Q: A phenylalanine sits on a strand of the bacterial RNA methyltransferase RsmD, between a proline-containing loop and a run of charged residues. How does a 69-residue helical minibinder meet this site?

The target is: MRITGGKFKGRALRFPSRSSSRPTTDFLREALFNLLGPQTEQSFLDLFAGSGSVGLEAASRGAKQIVFVEKNGKLIGVIRENVSLCGCSEQSRIIHDDIASALRALSDQSCRFDVIFADPPYGRGFIGQTLTALQSCPVMEKSGTLVLQHSVREPLPALPGTWFVADRRKYGENLLTFIRMDSA

The starting binder is: SALEAVVEELLREMRDPRLREELRRLVQEAREYFTDQELENTLRAYRRRFGGNDEAFVAWFRDFVERVQ

The predicted pose of the binder on its target:
């Protein structure tokens, strides 16, 4: 697994699985950031951060602040190591907590993000929980974008009337869905 | 449904029968990949963006639907 663009391009990241880096995973991350564009001066929230590869890609592409949320303690250790390897410690915040608790804390601190990325485990109801938490604990900038990585087999639950799909891209069995807020 | 209401409003505003027929077709194609609520929200958000330029709106929506296919 390697950073695909920006100032850390080619940096190898640690991950807990012994399976080889899947070309689709690096390819999908590259496709995501090609669609998002430069991250210069952006604040980026990586929900379900895993190894931190998506948040670190944002940092490589100019993001000023990255927040990683991950519940699994072994993966928290991996994120810390990868943040250190990339030299991103000063712009990174790592939250060892579940999504609802993390979003509540971030909202209470008046944190706002230009991009929120979520790649929850498939088919476990986490998409609905994540969307409910984001509605209850607002942390998205008005001009911000929520990006969900989800299965083609899993339709999204109801969105608030002011949230709309700005784009959707299919990569095999995966969808990237880009959600923005309508100012009207 | 709320989607049907949005679509009917758009169709009433379109004068070109060719574009009306294409919008109907695109909405039906999109239902395979989007929920009705997703389409309703998206169409409402973009309705004003194109003003009275129905041709640009339908071209945008065609591309929007094709990207997921």
């Amino acid at each position: 697994m390697r950073i695909t663009g920006g100032k850390f391009k080619g940096r190898a990241l640690r991950f807990p699985s012994r399976s080889s880096s899947r070309p689709t995973t690096d390819f999908l991350r590259e496709a995501l950031f090609n669609l998002l564009g430069p991250q210069t001066e952006q604040s980026f929230l990586d929900l379900f951060a895993g190894s931190g590869s998506v948040g670190l890609e944002a940092a490589s592409r100019g993001a000023k602040q990255i927040v990683f949320v991950e519940k699994n303690g072994k993966l928290i250790g991996v994120i810390r190591e990868n943040v250190s390897l990339c030299g991103c410690s000063e712009q990174s915040r790592i939250i060892h907590d579940d999504i609802a608790s993390a979003l509540r804390a971030l909202s209470d601190q008046s944190c706002r993000f230009d991009v929120i990325f979520a790649d929850p485990p498939y088919g476990r109801g986490f998409i609905g929980q994540t969307l409910t938490a984001l509605q209850s604990c607002p942390v998205m900038e008005k001009s911000g974008t929520l990006v969900l990585q989800h299965s083609v087999r899993e339709p999204l639950p109801a969105l608030p009337g002011t949230w709309f799909v700005a784009d959707r891209r299919k990569y095999g069995e995966n969808l990237l869905t880009f959600i923005r807020m309508d100012s009207a | 449904s709320a989607l049907e209401a949005v679509v009917e409003e758009l169709l009433r505003e379109m004068r070109d029968p060719r574009l009306r027929e294409e919008l109907r077709r695109l909405v039906q194609e999109a239902r395979e990949y989007f929920t009705d609520q997703e389409l309703e929200n998206t169409l409402r958000a973009y309705r004003r963006r194109f003003g009275g330029n129905d041709e640009a709106f339908v071209a945008w929506f065609r591309d929007f639907v094709e990207r997921v296919q």

A: Its third and fourth helices lie against the target's strand from Trp163 to Arg169 and the preceding loop. Residues numbered above 150 are the target's, and the rest are the binder's. All structures and binding effects here are computed, with nothing measured.

Q: The first step changes Val68 to Asp. The valine rests against the target's Arg168. What happens?

A: The variant scores far below the start. Asp68 forms no lasting contact, despite the prospect of a salt bridge. Ala45 and Arg48 reach Asp182, while Gln37 loses side-chain contact with Leu159, suggesting that the charge shifts the binder.

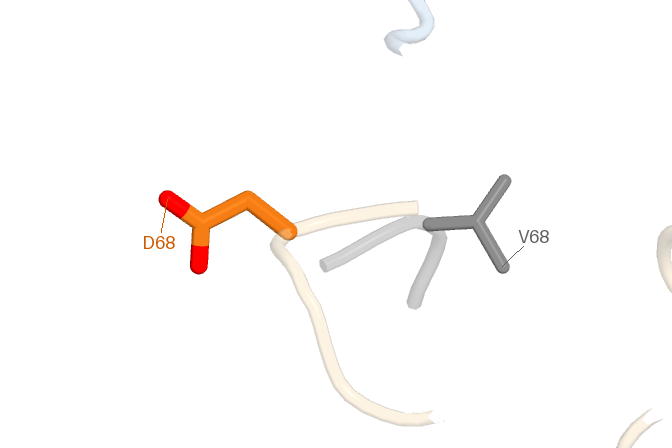
Val68 to Asp is shown with the old side chain gray and the new orange; target residues, blue in these close-ups, are too distant to appear. The close-ups each come from a single predicted structure, whose polar contacts are dashed; the discussion ignores those that don't recur across predictions.

Q: What about Gln37 to Asn, Tyr46 to Thr and Arg67 to Phe? Gln37 hydrogen-bonds to the Leu159 backbone, Tyr46 touches Phe164, and Arg67 pairs with Asp167.

A: Together they are predicted to diminish binding sharply, and the binder cannot be placed reliably. Shorter side chains and a lost salt bridge could all contribute.

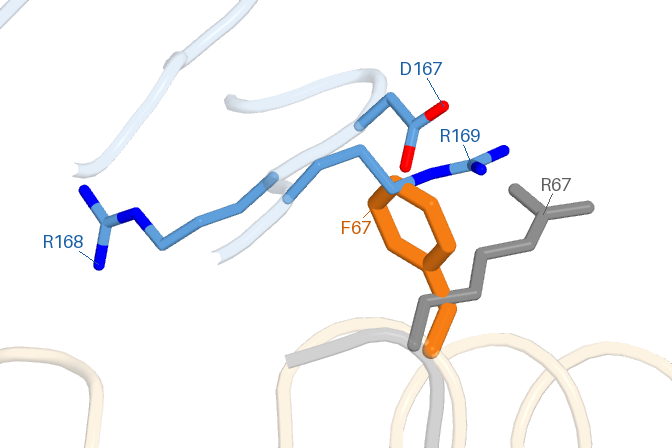
Arg67 to Phe is overlaid on the earlier pose beside Asp167, Arg168 and Arg169.

Q: Take Gln37 to Met with Asn41 to Tyr. Both originals bond to target backbone, Gln37 at Leu159 and Asn41 at Pro160 and Trp163.

A: That pair comes out far behind in the prediction, with an uncertain pose. Both amides are gone, so the loop's backbone probably loses its partners.

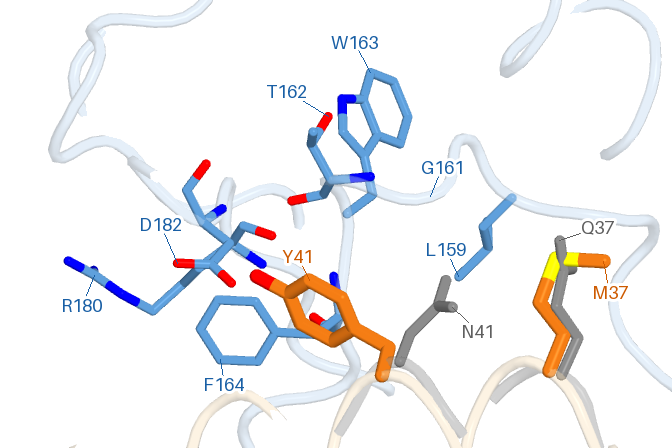
Asn41 to Tyr and Gln37 to Met are overlaid on the earlier pose near Leu159, Gly161, Trp163 and Phe164.

Q: Glu38 touches Val165 and forms a salt bridge with Arg168. How does Glu38 to Trp fare?

A: It is greatly inferior by the score, and no dependable complex emerges. Losing the negative charge beside Arg168 is a likely cause, perhaps compounded by bulk.

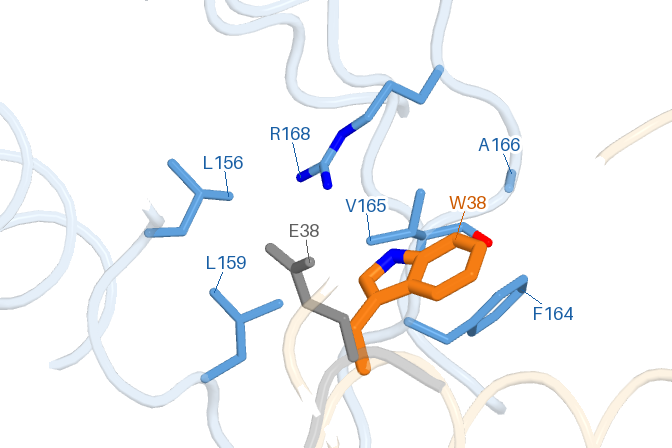
Glu38 to Trp is overlaid on the earlier pose near Leu159, Val165 and Arg168.

Q: And Glu55 to Ala, in the fourth helix, where the glutamate has no regular target contact?

A: This scores above the start and becomes the working design. Ala55 also stays off the target, though Phe64 now reaches Ala166. Alanine favors helices and may steady this one, but that is an inference.

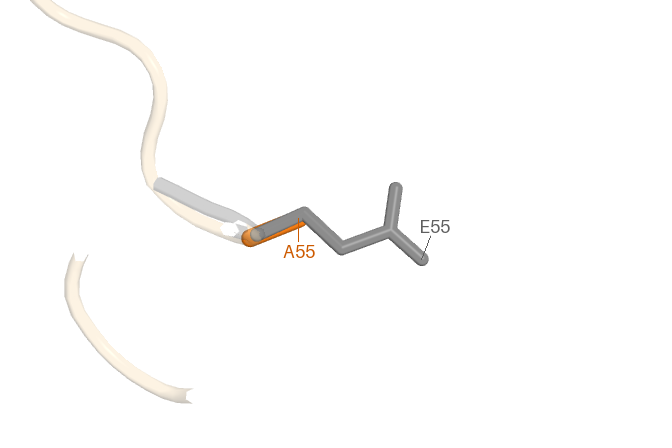
Glu55 to Ala is shown with no target residue close enough to draw.

Q: The next step pairs Tyr46 to Phe with Val68 to Ser. The originals touch Phe164 and Arg168, respectively.

A: The score is about level, so the working design stays. Both contacts survive, Phe46 adds Ala166, and Phe64 adds Asp167. The tyrosine hydroxyl seems dispensable, and a small neutral residue appears acceptable at 68.

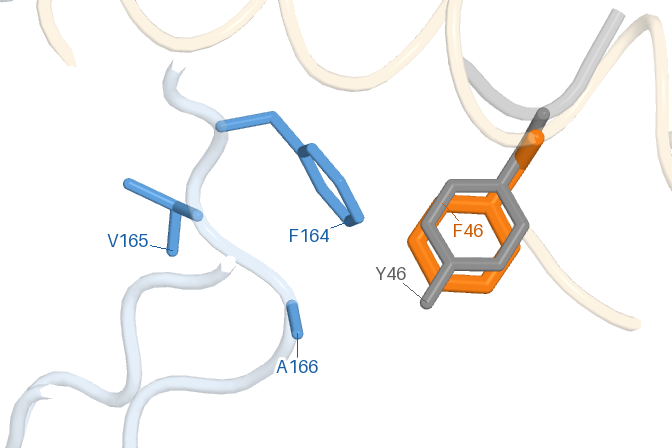
Tyr46 to Phe is shown beside Phe164, Val165 and Ala166.

Q: What of Asn41 to Val with Arg67 to Asp? Asn41 bonds to the target backbone, and Arg67 pairs with Asp167 while lying near Arg169.

A: Predicted binding is much diminished, and the placement is doubtful. Valine's side chain cannot hydrogen-bond, and Asp67 would face another acid. Either could outweigh any attraction to Arg169.

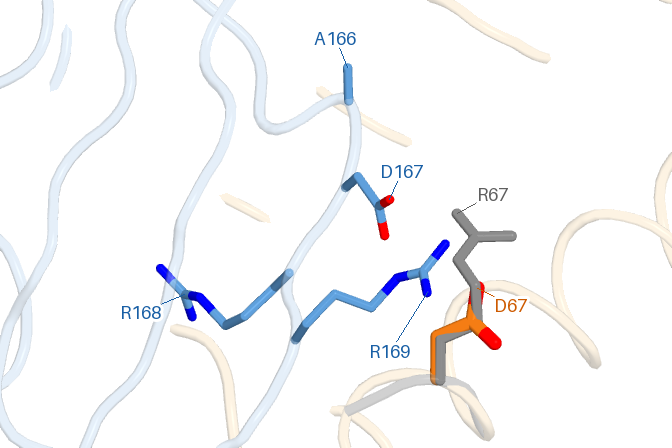
Arg67 to Asp is overlaid on the earlier pose near Asp167 and Arg169.

Q: Consider Thr42 to Val, Tyr46 to Asn and Phe64 to Val. Thr42 bonds to the Val165 backbone, Tyr46 meets Phe164, and Phe64 covers Val165 and Ala166.

A: The trio scores far below the working design and has no trustworthy pose. It removes a hydroxyl and two aromatic rings facing the strand, and their effects cannot be separated.

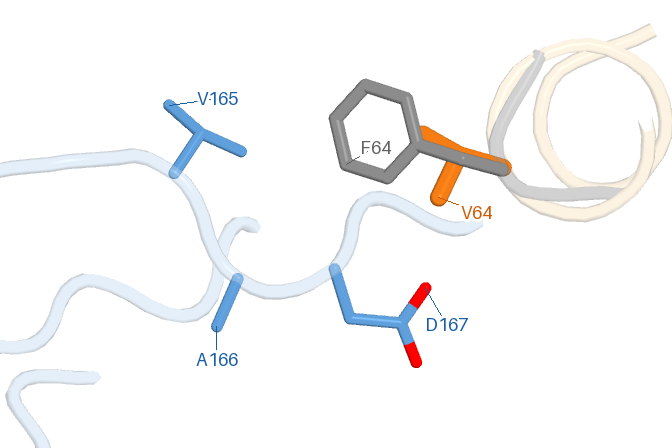
Phe64 to Val is overlaid on the earlier pose beside Val165, Ala166 and Asp167.

Q: How about Gln37 to Phe, Asn41 to Trp and Tyr46 to Met? The first two bond to backbone in and beside the loop, and Tyr46 leans on Phe164.

A: They come out far behind in the prediction, leaving the binder's position unresolved. Large rings may crowd the loop while failing to replace the amides' hydrogen bonds.

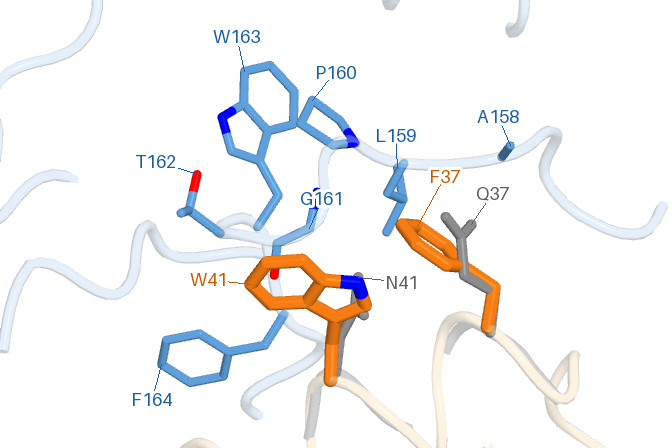
Asn41 to Trp and Gln37 to Phe are overlaid on the earlier pose along Ala158 to Phe164.

Q: Phe64 lies over Val165 and Ala166. What does Phe64 to Lys do alone?

A: By the score it is far inferior. Lys64 leaves those residues and forms a salt bridge with Asp167, close to the like-charged Arg169, while Arg67 loses its own bridge. The substitution apparently gives up nonpolar contact just to swap the partner of Asp167.

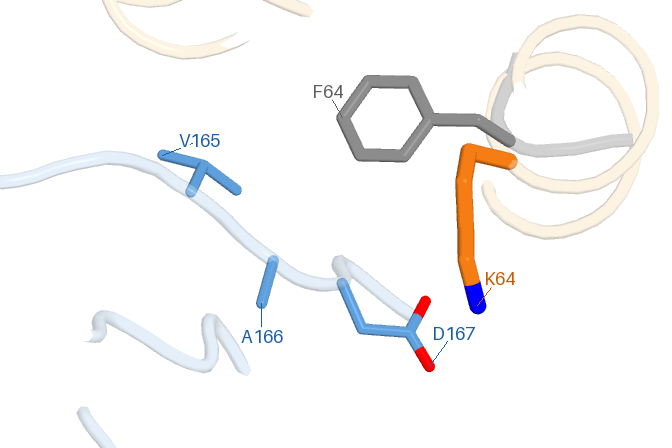
Phe64 to Lys is shown near Val165, Ala166 and Asp167.

Q: Suppose Asn41 goes to Thr and Arg67 to Glu, replacing the partners of the Pro160 and Trp163 backbone and of Asp167?

A: That is predicted to diminish binding severely, with no reliable arrangement. Threonine is polar but may lack the amide's reach, and glutamate could repel Asp167.

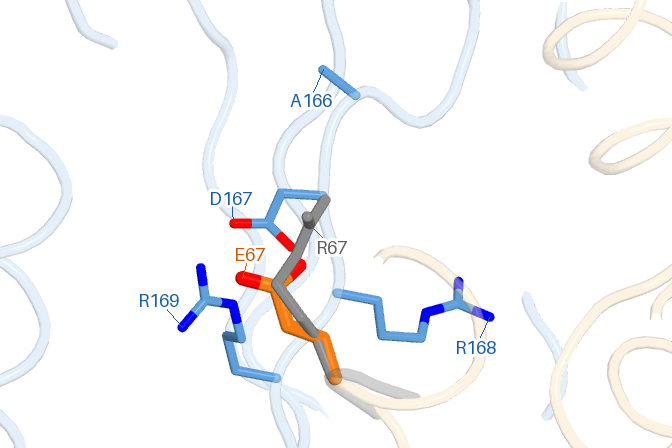
Arg67 to Glu is overlaid on the earlier pose near Asp167 and Arg169.

Q: What follows from Thr42 to Ile, at the residue that hydrogen-bonds to the Val165 backbone?

A: It scores far below the working design, and the pose becomes uncertain. Isoleucine, like the valine earlier, keeps the branched shape but lacks the hydroxyl, which points to that hydrogen bond as important.

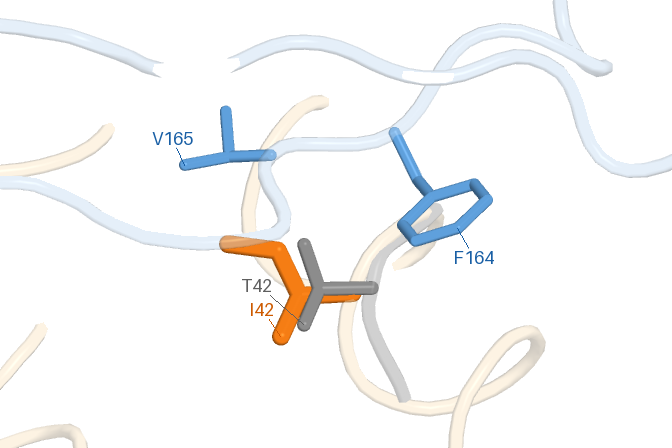
Thr42 to Ile is overlaid on the earlier pose beside Phe164 and Val165.

Q: Gln37 touches Ala158 and bonds to the Leu159 backbone. What about Gln37 to Thr?

A: The prediction is essentially unchanged, and the substitution is not kept. Thr37 retains the Ala158 contact without the hydrogen bond. That bond therefore looks optional, and the earlier losses involving position 37 may owe more to the accompanying substitutions.

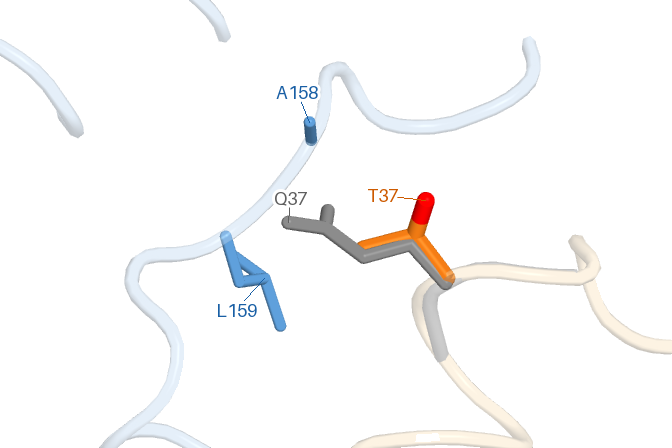
Gln37 to Thr is shown beside Ala158 and Leu159.

Q: Another step combines Glu38 to Tyr, Ala45 to Val and Val68 to Trp. Glu38 and Val68 contact Arg168, and Ala45 meets Phe164.

A: The combination comes out far behind in the prediction, with no convincing placement. It gives up the salt bridge and enlarges three interface residues, so lost charge and crowding are both plausible.

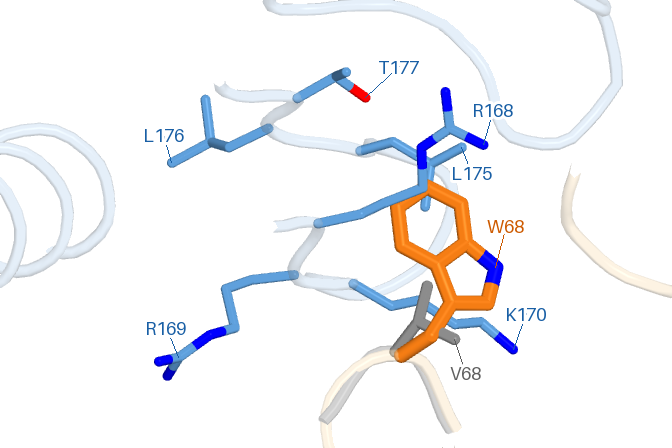
Val68 to Trp is overlaid on the earlier pose near Arg168, Arg169, Lys170 and Leu175.

Q: And Glu38 to Leu alone, where the glutamate meets Val165 and Arg168?

A: Leucine is far inferior by the score, and its pose is unreliable. It is close to glutamate in size, so the missing carboxylate explains the results at 38 better than bulk does.

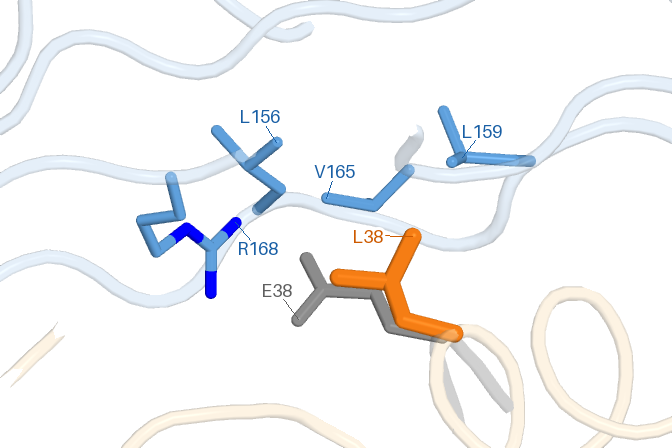
Glu38 to Leu is overlaid on the earlier pose near Leu159, Val165 and Arg168.

Q: Neither Glu40 in the third helix nor Ala59 in the fourth holds a target contact. What do Glu40 to Ser and Ala59 to Gly do?

A: The pair is predicted to boost binding and joins Ala55 in the working design. Neither new residue engages the target, so the contacts do not explain the gain.

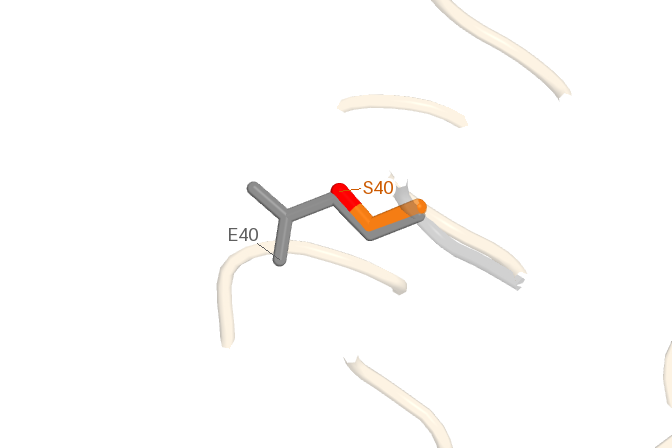
Glu40 to Ser is shown with no target residue close enough to draw.

Q: What about Glu9 to Arg, Tyr33 to Trp and Tyr46 to Phe? Glu9 is off the interface, Tyr33 has a backbone hydrogen bond with Arg168, and Tyr46 touches Phe164.

A: This variant scores above the working design and replaces it. Trp33 keeps the bond and adds contact with Lys170, Phe46 still meets Phe164, and Arg9 stays clear. The broader ring against lysine's hydrocarbon stem may help, but no substitution can be credited alone.

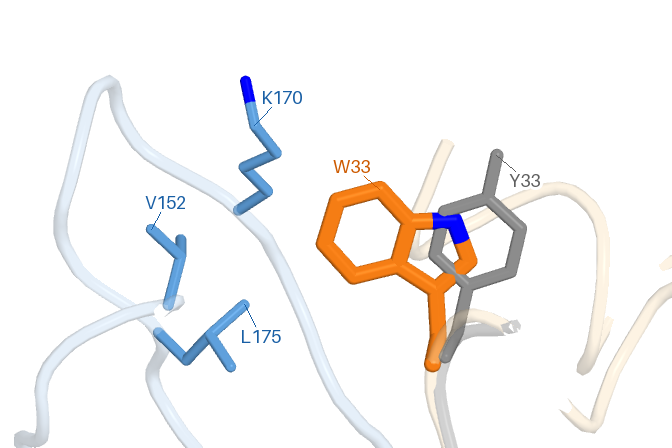
Tyr33 to Trp is shown near Val152, Lys170 and Leu175.

Q: Phe34, in a binder loop, now lies against Val165 and Arg168. How does Phe34 to Met compare?

A: It comes out far behind in the prediction. Met34 keeps Val165 but loses Arg168. A flat aromatic face probably supports the arginine better than a flexible chain can.

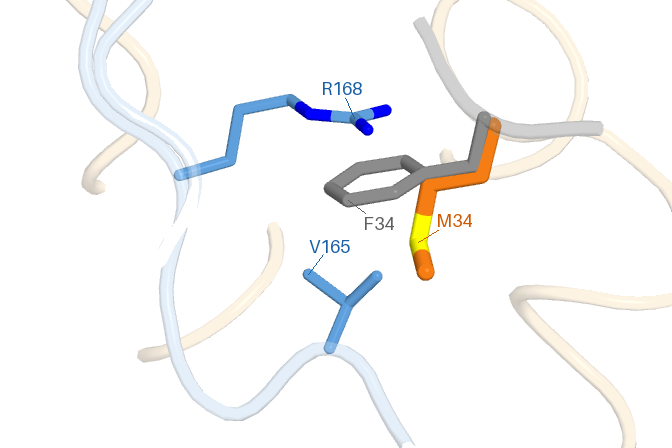
Phe34 to Met is shown beside Val165 and Arg168.

Q: Which design is best overall?

A: The one carrying Arg9, Trp33, Ser40, Phe46, Ala55 and Gly59. It scores far above the start, and its interface is predicted with confidence.

Its sequence is: SALEAVVERLLREMRDPRLREELRRLVQEAREWFTDQELSNTLRAFRRRFGGNDAAFVGWFRDFVERVQ

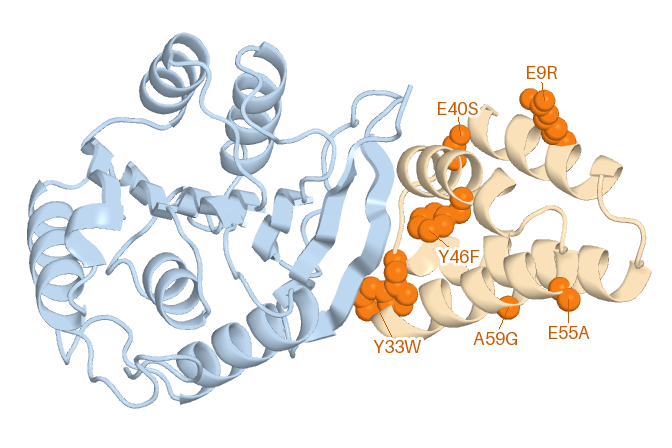
The final complex shows the target in pale blue, the binder in pale orange and the substituted side chains as orange spheres.

Q: What does this target want from a binder?

A: The predictions favor an acid at 38 and an aromatic ring at 34 around the target's Arg168, with a hydroxyl at 42 for the Val165 backbone and phenylalanine at 64 over Val165 and Ala166. Single substitutions support each of these. They also favor keeping Asn41 for the backbone of Pro160 and Trp163, and Arg67 for Asp167, though those two change only in combinations.

Phe164 is met by a small residue at 45 and either aromatic, tyrosine or phenylalanine, at 46. Tryptophan at 33 fits beside Lys170. There is some latitude at 37, which accepts threonine, and at 68, where valine or serine serves.

The predictions argue against replacing the polar residues at 38, 41 and 42 with hydrophobic ones, reversing the charge at 67, or putting lysine at 64 or aspartate at 68. Positions away from the target also deserve attention, since every gain includes a substitution there.